Side-chain changes in a minibinder against a YybH family protein

The starting design was a helical minibinder of 68 residues, modelled in complex with a YybH family protein from Robertkochia. Every structure described here, and every gain, loss or lack of effect, was a computational estimate rather than a measurement.

Target sequence: MRRTFLGLFILSGVLLGSCSQEQSTVKPEMLTQEEVTQIRQEIMKHMEGVVEGIETNDPEKLFRDFWRSDSATFFLNGVQMKGFDQIMNGFSQGMETRKNTNLELTAEEIVVLDRHAAMHLAEFTNAMQLANDTTVTVAGYWSAVFKKLDGQWKVVHVHESFNPSE

Starting binder sequence: MLSDEQREIVAEAVELMTEVALRKNDGKLSEDQIRRLVRFTFATLGYIPTPEQVEEFMELAREVIRRR

Computed backbone of the complex, before any changes:
């Protein structure tokens, strides 16, 4: 049993005249299968450049399609890099410690969210040879968020994790 | 927890990363830069360091800097 009413009465004159009203039509955003397919192909092409940049130790190619903004983010195994400059500097320095890198995407999916947003999801293995000939193999998961900014797809966020070594 | 082999891999990677960072920073690294490079090195190898491990490998990085 419960009710509390606070009545606020504002007596207003009622106009019986007609008014012209503007109506907006709100349509749900719908993508055709053709649009989804095209977006997937575009994201796959961008990811080919990312993979090639990693395997050739080429940070300019790796980050060519990254969002060059202080708001871009890259999370890696509990390390947060915020801003394109921090991301680029960290990875370019890390690449100088490598001789060879072999990256394999063992599963891959592109989730189209709308005309201007998509995610690239992957499972991967990465076999790396350090400059001192030590070899390290890691495996894990990658998630990259793409936004279409000024007509171009840009990576705005990455979250990458490696499986624990057992 | 790191095996002895894993600790050696981390040590070698920290030494390499410190040498690269020194070249890129005109022979000088702040304590914050050293901490970030140590954490980044662990991350790229797939290990989560304890606070004690971060300090251990920061001291290794300082030794590399002193050798230069």
């Amino acid at each position: 049993m419960r009710r509390t009413f606070l009545g606020l009465f504002i007596l207003s004159g009622v106009l019986l005249g007609s008014c012209s009203q503007e109506q907006s039509t709100v349509k749900p955003e719908m993508l055709t299968q053709e649009e989804v397919t095209q977006i997937r192909q575009e994201i796959m092409k961008h990811m080919e450049g990312v993979v090639e940049g990693i395997e050739t130790n080429d940070p300019e190619k790796l980050f060519r399609d990254f969002w060059r903004s202080d708001s871009a983010t890259f999370f890696l195994n509990g390390v947060q890099m915020k801003g394109f400059d921090q991301i680029m500097n960290g990875f370019s320095q890390g690449m100088e410690t490598r001789k060879n890198t072999n990256l394999e995407l063992t599963a891959e999916e592109i989730v189209v969210l709308d005309r201007h947003a998509a995610m690239h999801l992957a499972e991967f293995t990465n076999a790396m040879q350090l400059a001192n000939d030590t070899t390290v193999t890691v495996a894990g998961y990658w998630s990259a968020v793409f936004k279409k900014l000024d007509g171009q797809w840009k990576v705005v966020h990455v979250h990458e994790s490696f499986n624990p070594s057992e | 927890m790191l095996s002895d082999e894993q600790r050696e891999i981390v040590a070698e990677a920290v030494e390499l990363m410190t040498e690269v960072a020194l070249r890129k920073n005109d022979g000088k690294l702040s304590e914050d830069q050293i901490r970030r490079l140590v954490r980044f090195t662990f991350a790229t190898l797939g290990y989560i360091p304890t606070p004690e491990q971060v300090e251990e490998f920061m001291e290794l990085a300082r030794e590399v800097i002193r050798r230069r």

The binder met the target mainly through its first two helices. Along helix 1, I9 rested on target T134, E12 hydrogen-bonded to target N132, and L16 lay against target T97 and A131. The rest of this face followed a target helix, with binder M17 covering its Q93, G94 and T97, and binder V20 its Q93 and E96. Binder R23 and K24 both formed salt bridges with target E96, and K24 also leaned on target Q93.

Helix 2 covered a more hydrophobic surface. Binder F40 sat against target M81, G90 and F91, while binder A43 touched target L76 and V79 and made a backbone hydrogen bond to N77. Binder L45 met target V136, and Y47, in the loop that followed, reached target S165.

1. The first variant carried M17Y, in helix 1, where the methionine had lain across target Q93, G94 and T97. Predicted affinity fell, and the starting design remained the current lead. The tyrosine kept G94 and T97 but lost Q93. A flexible methionine probably followed the surface of the target helix better than a rigid ring could.

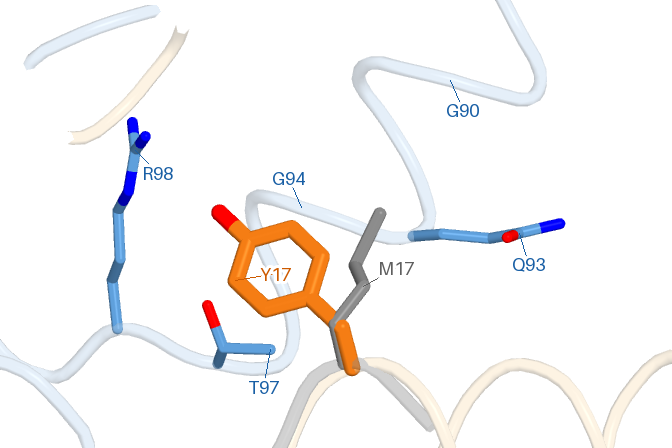
The M17Y site with target G90, Q93, G94, T97 and R98, showing the old side chain in gray, the new one in orange and target residues in blue. These views use one predicted model apiece and draw its polar contacts as dashes; the discussion ignores those that don't recur across predictions.

2. L16F and V20L enlarged two side chains a turn apart on helix 1. L16 had touched target T97 and A131, and V20 had touched target Q93 and E96. The variant scored far below the current lead and was dropped. It could not be placed reliably on the target, so its contacts were unknown. Crowding between the helices is a plausible cause, though neither mutation could be blamed individually.

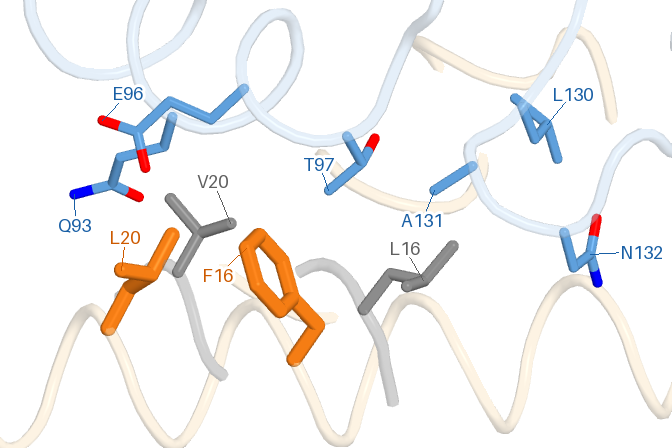
L16F and V20L beside target Q93, E96, T97, L130, A131 and N132.

3. A11G removed a methyl group from a helix 1 position that had no lasting contact with the target. The modelled interaction was essentially unchanged, and the mutation was not kept. Glycine made no contact either. It tends to destabilize helices, but no such cost was evident here.

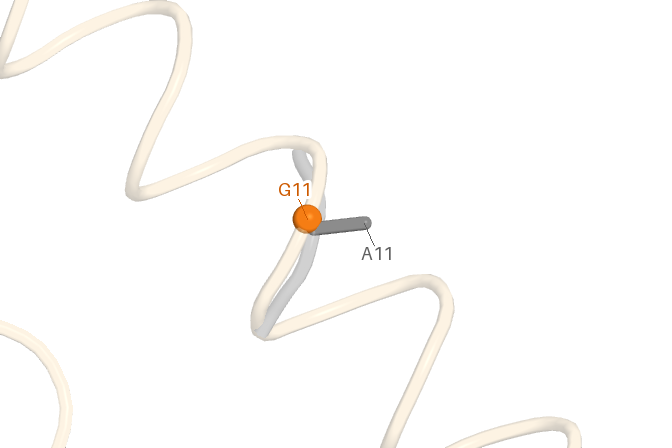
A11G, with no target residue near enough to be shown.

4. E12D shortened the helix 1 side chain that hydrogen-bonded to target N132. In the same variant, A43L enlarged the helix 2 residue that sat on target L76 and V79 and made the backbone hydrogen bond to N77. Predicted affinity fell sharply, and both mutations were discarded. No dependable binding arrangement emerged. Leucine may have been too bulky for so close an approach, or aspartate too short to reach its partner, and the paired change left both possibilities open.

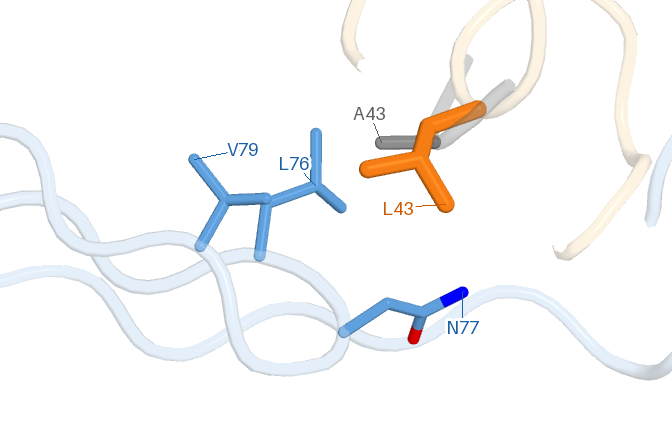
A43L with target L76, N77 and V79.

5. R36F replaced an arginine on helix 2 that had made no consistent contact with the target. The modelled interaction got stronger, and this variant became the current lead. The phenylalanine settled against target M81, Q86 and G90, and binder R39 gained a contact with target V79. Since binder F40 already touched M81 and G90, the new ring probably extended an existing nonpolar patch, a setting less suited to a charged arginine.

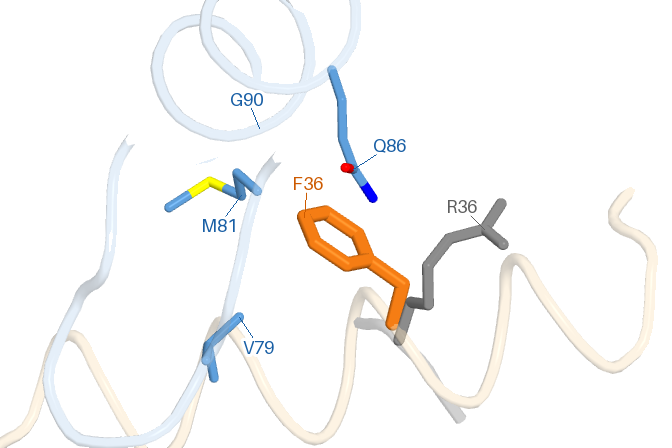
R36F with target V79, M81, Q86 and G90.

6. E55A removed a negative charge from helix 3, where the glutamate had not engaged the target. The variant scored about level with the current lead and was set aside. Alanine did not engage the target either, which suggests that this position had little bearing on the interface.

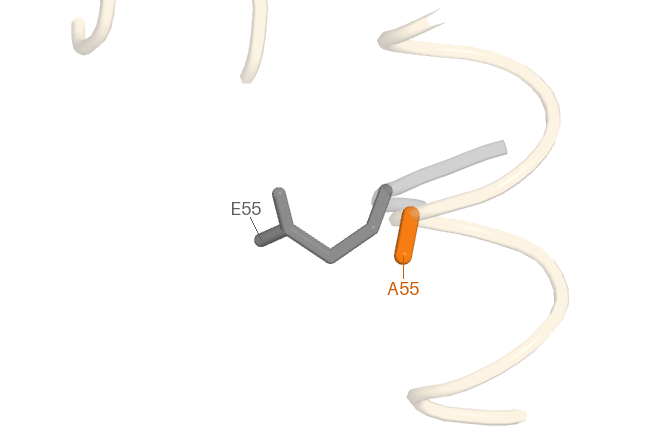
E55A, with no target residue within drawing distance.

7. V20R put a long, positively charged side chain on helix 1, in place of the valine lying against target Q93 and E96. The modelled interaction got much weaker, so valine stayed. The arginine kept both contacts and formed a salt bridge with E96, but binder K24 lost its own bridge to that residue. With binder R23 and K24 already beside this glutamate, a third positive charge probably competed with its neighbours and crowded the site. A new salt bridge need not be a net gain when it displaces another.

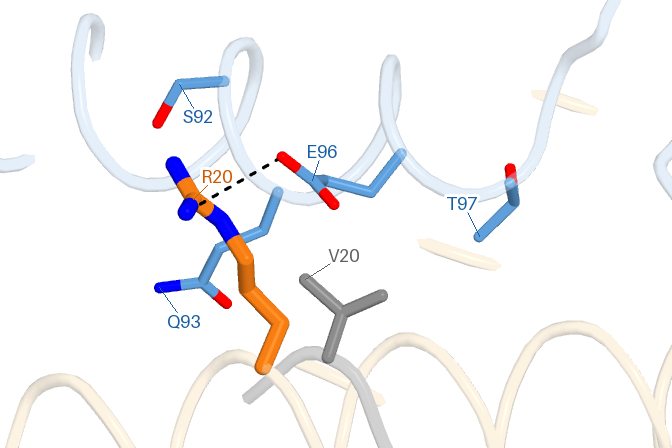
V20R beside target S92, Q93, E96 and T97.

8. A21V, in helix 1, was combined with I48L, in the loop after helix 2. The alanine had only grazed target Q93, and the isoleucine had only grazed target N77. Predicted affinity held about steady, and neither mutation was carried forward. V21 remained at the fringe of Q93, L48 had no regular partner, and binder F36 lost its contact with target G90. These conservative swaps at the edge of the interface apparently changed too little to matter.

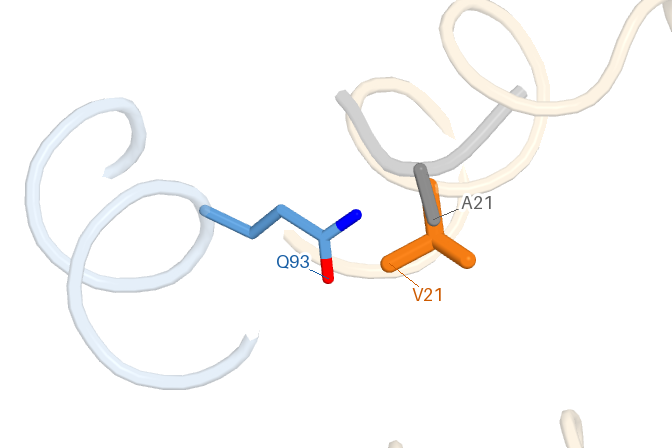
A21V near target Q93.

9. M17L and F36L placed a leucine on each interface helix. M17 had covered target Q93, G94 and T97, while F36 had covered target M81, Q86 and G90. This pair scored far below the current lead and was rejected. L17 no longer reached G94, and L36 retained only Q86. Glycines leave a helix backbone exposed, and the shorter, branched leucines may have covered those flat spots poorly. How the loss was divided between the two mutations was unknown.

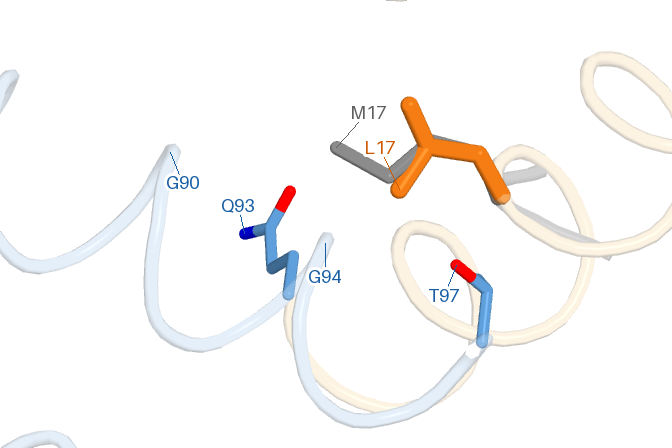
M17L with target G90, Q93, G94 and T97.

10. R23E reversed the charge of a helix 1 residue that had paired with target E96, and F40L removed the helix 2 ring that had rested on target M81, G90 and F91. Predicted affinity fell, leaving the current lead in place. E23 had no stable contact, and L40 lost F91. Binder E12 also stopped packing against target N132, as did binder F36 against target G90. Charge repulsion near E96 and a less complete hydrophobic patch could each have contributed.

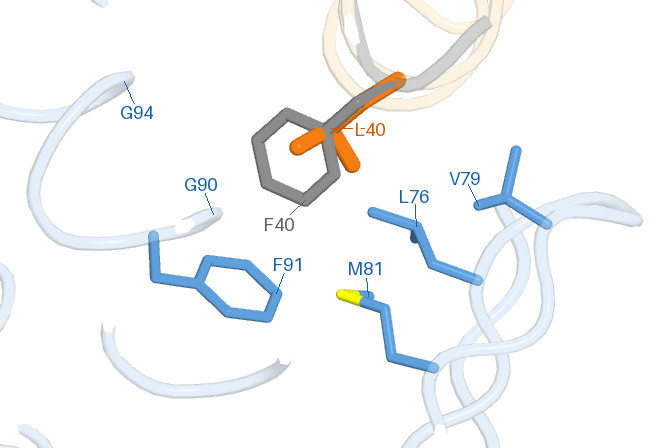
F40L among target L76, V79, M81, G90, F91 and G94.

11. Y47V and I48F changed adjacent residues in the loop after helix 2. In the current lead, Y47 only brushed target N77 and S165, and I48 only brushed N77. The variant scored above that design and replaced it, carrying both mutations forward along with R36F. V47 made no sustained contact, whereas F48 lay against N77. Moving the aromatic ring along by one position may have given it a better surface to rest on, although this variant alone could not separate the two effects.

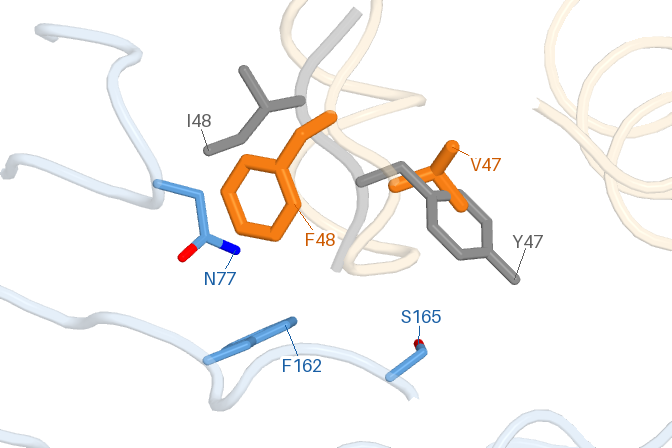
Y47V and I48F with target N77, F162 and S165.

12. A21M lengthened the helix 1 residue at the edge of target Q93, and V64I altered a helix 3 residue with no regular target contact. There was no appreciable change in predicted affinity, and the pair was not adopted. M21 still only skimmed Q93, and I64 stayed off the interface. Elsewhere, binder E12 gained a hydrogen bond to target T134 and binder L16 a contact with target A131, but these additions brought no evident benefit.

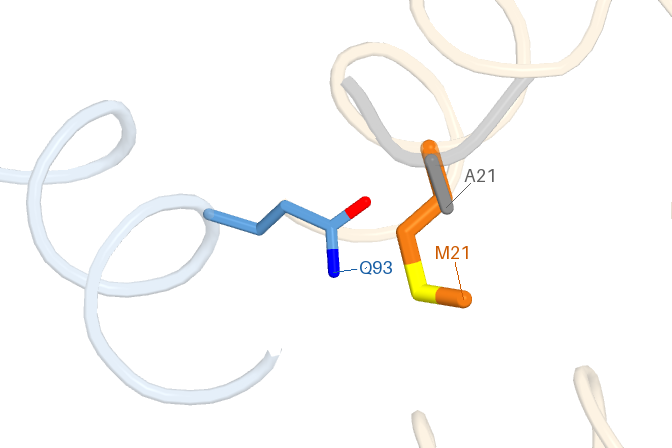
A21M, from the variant that also carried V64I, near target Q93.

13. A21M was next paired with the loop mutation S30N. As before, A21 had made only glancing contact with target Q93, while S30 had no target partner. The modelled interaction stayed about as strong, and the current lead was retained. Neither new side chain added a contact. Together with the earlier valine and methionine variants, this suggested that position 21 had room for larger residues but offered them little to hold.

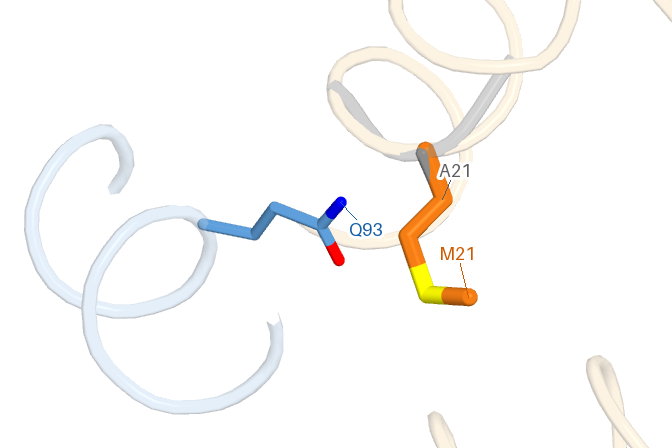
A21M, from the variant that also carried S30N, near target Q93.

14. F48E exchanged the loop phenylalanine lying on target N77 for a negatively charged side chain. The modelled interaction got weaker, so F48 was kept. The glutamate made no lasting contact, and binder R39 lost target V79. Other contacts appeared, from binder E12, L16 and F40 to target T134, A131 and L76 respectively, but evidently did not compensate. Because only one residue changed, this result supported the idea that the ring at position 48 was useful in itself.

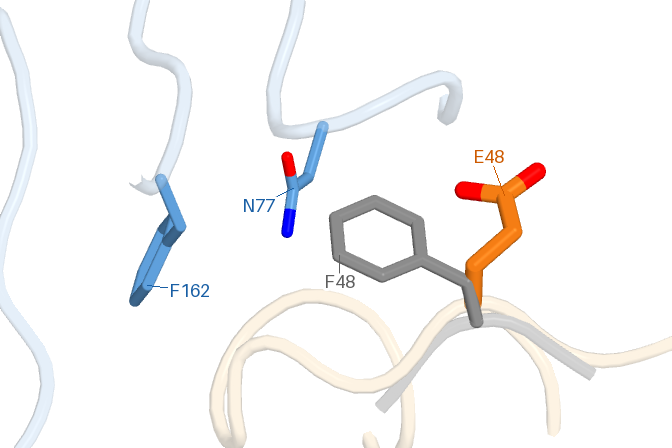
F48E with target N77 and F162.

15. D26G removed the side chain of an aspartate in the loop between helices 1 and 2, where it had no persistent target contact. The variant scored on a par with the current lead and was not taken further. Glycine also stayed clear of the target. Binder E12 gained a hydrogen bond to target T134, and binder K24 packed against target E96, but these shifts seemed to count for little.

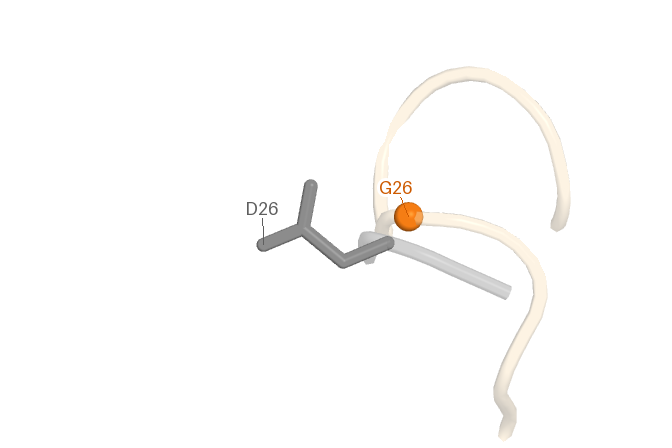
D26G, with no target residue close enough to appear.

16. L37A trimmed a helix 2 leucine that sat next to binder F36 but had no steady hold on the target itself. Predicted affinity hardly moved, and leucine was retained. The alanine made no contact either. Neighbouring residues in a helix point about 100 degrees apart, which probably explains why position 36 mattered and position 37 tolerated this change.

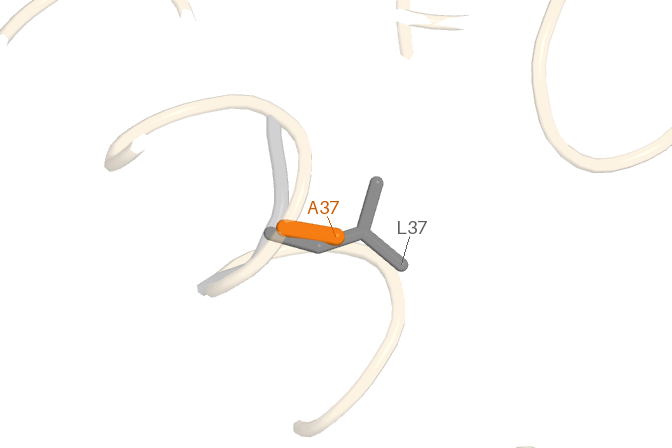
L37A, with no target residue near enough to be drawn.

17. T44Y introduced a large aromatic side chain on helix 2, where threonine had hydrogen-bonded to target R98. The variant scored below the current lead and was dropped. Tyrosine kept a hydrogen bond to R98, packed against target F91 and G94, and added a hydrogen bond to the G94 backbone. Binder K24 meanwhile lost its contact with target Q93 and gained a hydrogen bond to target S92. The contacts alone did not explain the decline, though fitting in the larger ring may have strained the interface.

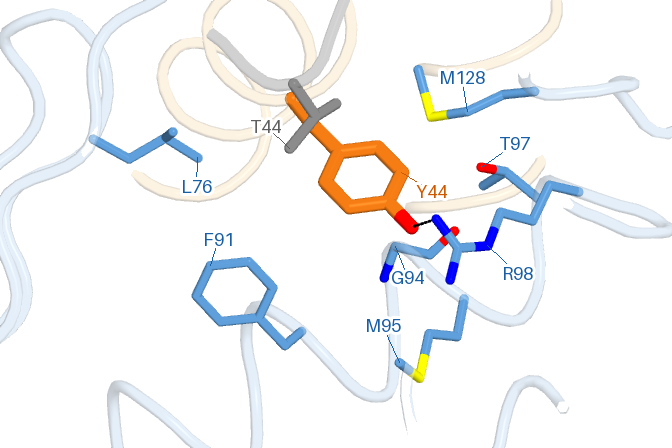
T44Y among target L76, F91, G94, M95, T97, R98 and M128.

The best design overall was variant 11, which differed from the start by R36F, Y47V and I48F. It scored far above the starting design, and its interface was predicted with confidence.

Final binder sequence: MLSDEQREIVAEAVELMTEVALRKNDGKLSEDQIRFLVRFTFATLGVFPTPEQVEEFMELAREVIRRR

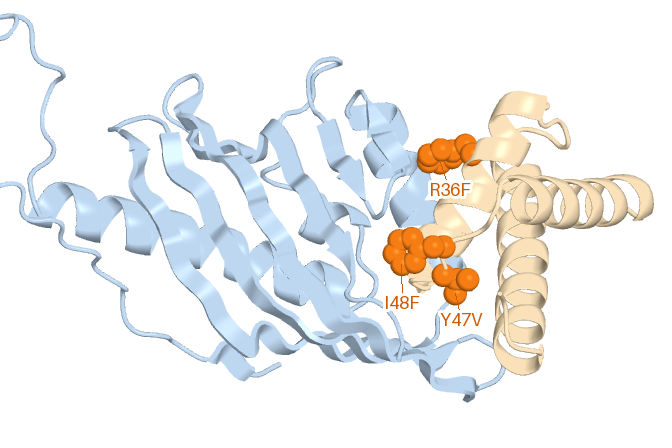
The final complex, with the target in pale blue, the binder in pale orange and the side chains that differ from the start as orange spheres.

For this target, the predictions favored aromatic coverage of the patch formed by target V79, M81, Q86, G90 and F91, supplied by phenylalanines at binder positions 36 and 40. They also favored a phenylalanine at binder position 48, against target N77. Single mutations supported the rings at 36 and 48, whereas positions 40 and 47 were changed only in pairs. Nearby, the preferred design kept small side chains, with binder A43 against target L76 and V79, and binder T44 hydrogen-bonded to target R98.

On helix 1, the predictions favored a flexible methionine at 17 across target Q93, G94 and T97, a compact valine at 20, and positive residues at 23 and 24 beside target E96. Binder E12 and L16 were retained too, although the evidence for them, as for R23 and A43, came from paired mutations. Binder I9, K24, R39 and L45 contacted the target but were never varied.

The predictions disfavored tyrosine at binder positions 17 and 44, an extra positive charge at 20 and a negative charge at 48. They also went against the paired changes that added bulk at 16, 20 or 43, or reduced the rings at 36 or 40 to leucine. Mutations away from the interface made little difference, and extra contacts alone were no guarantee of higher predicted affinity.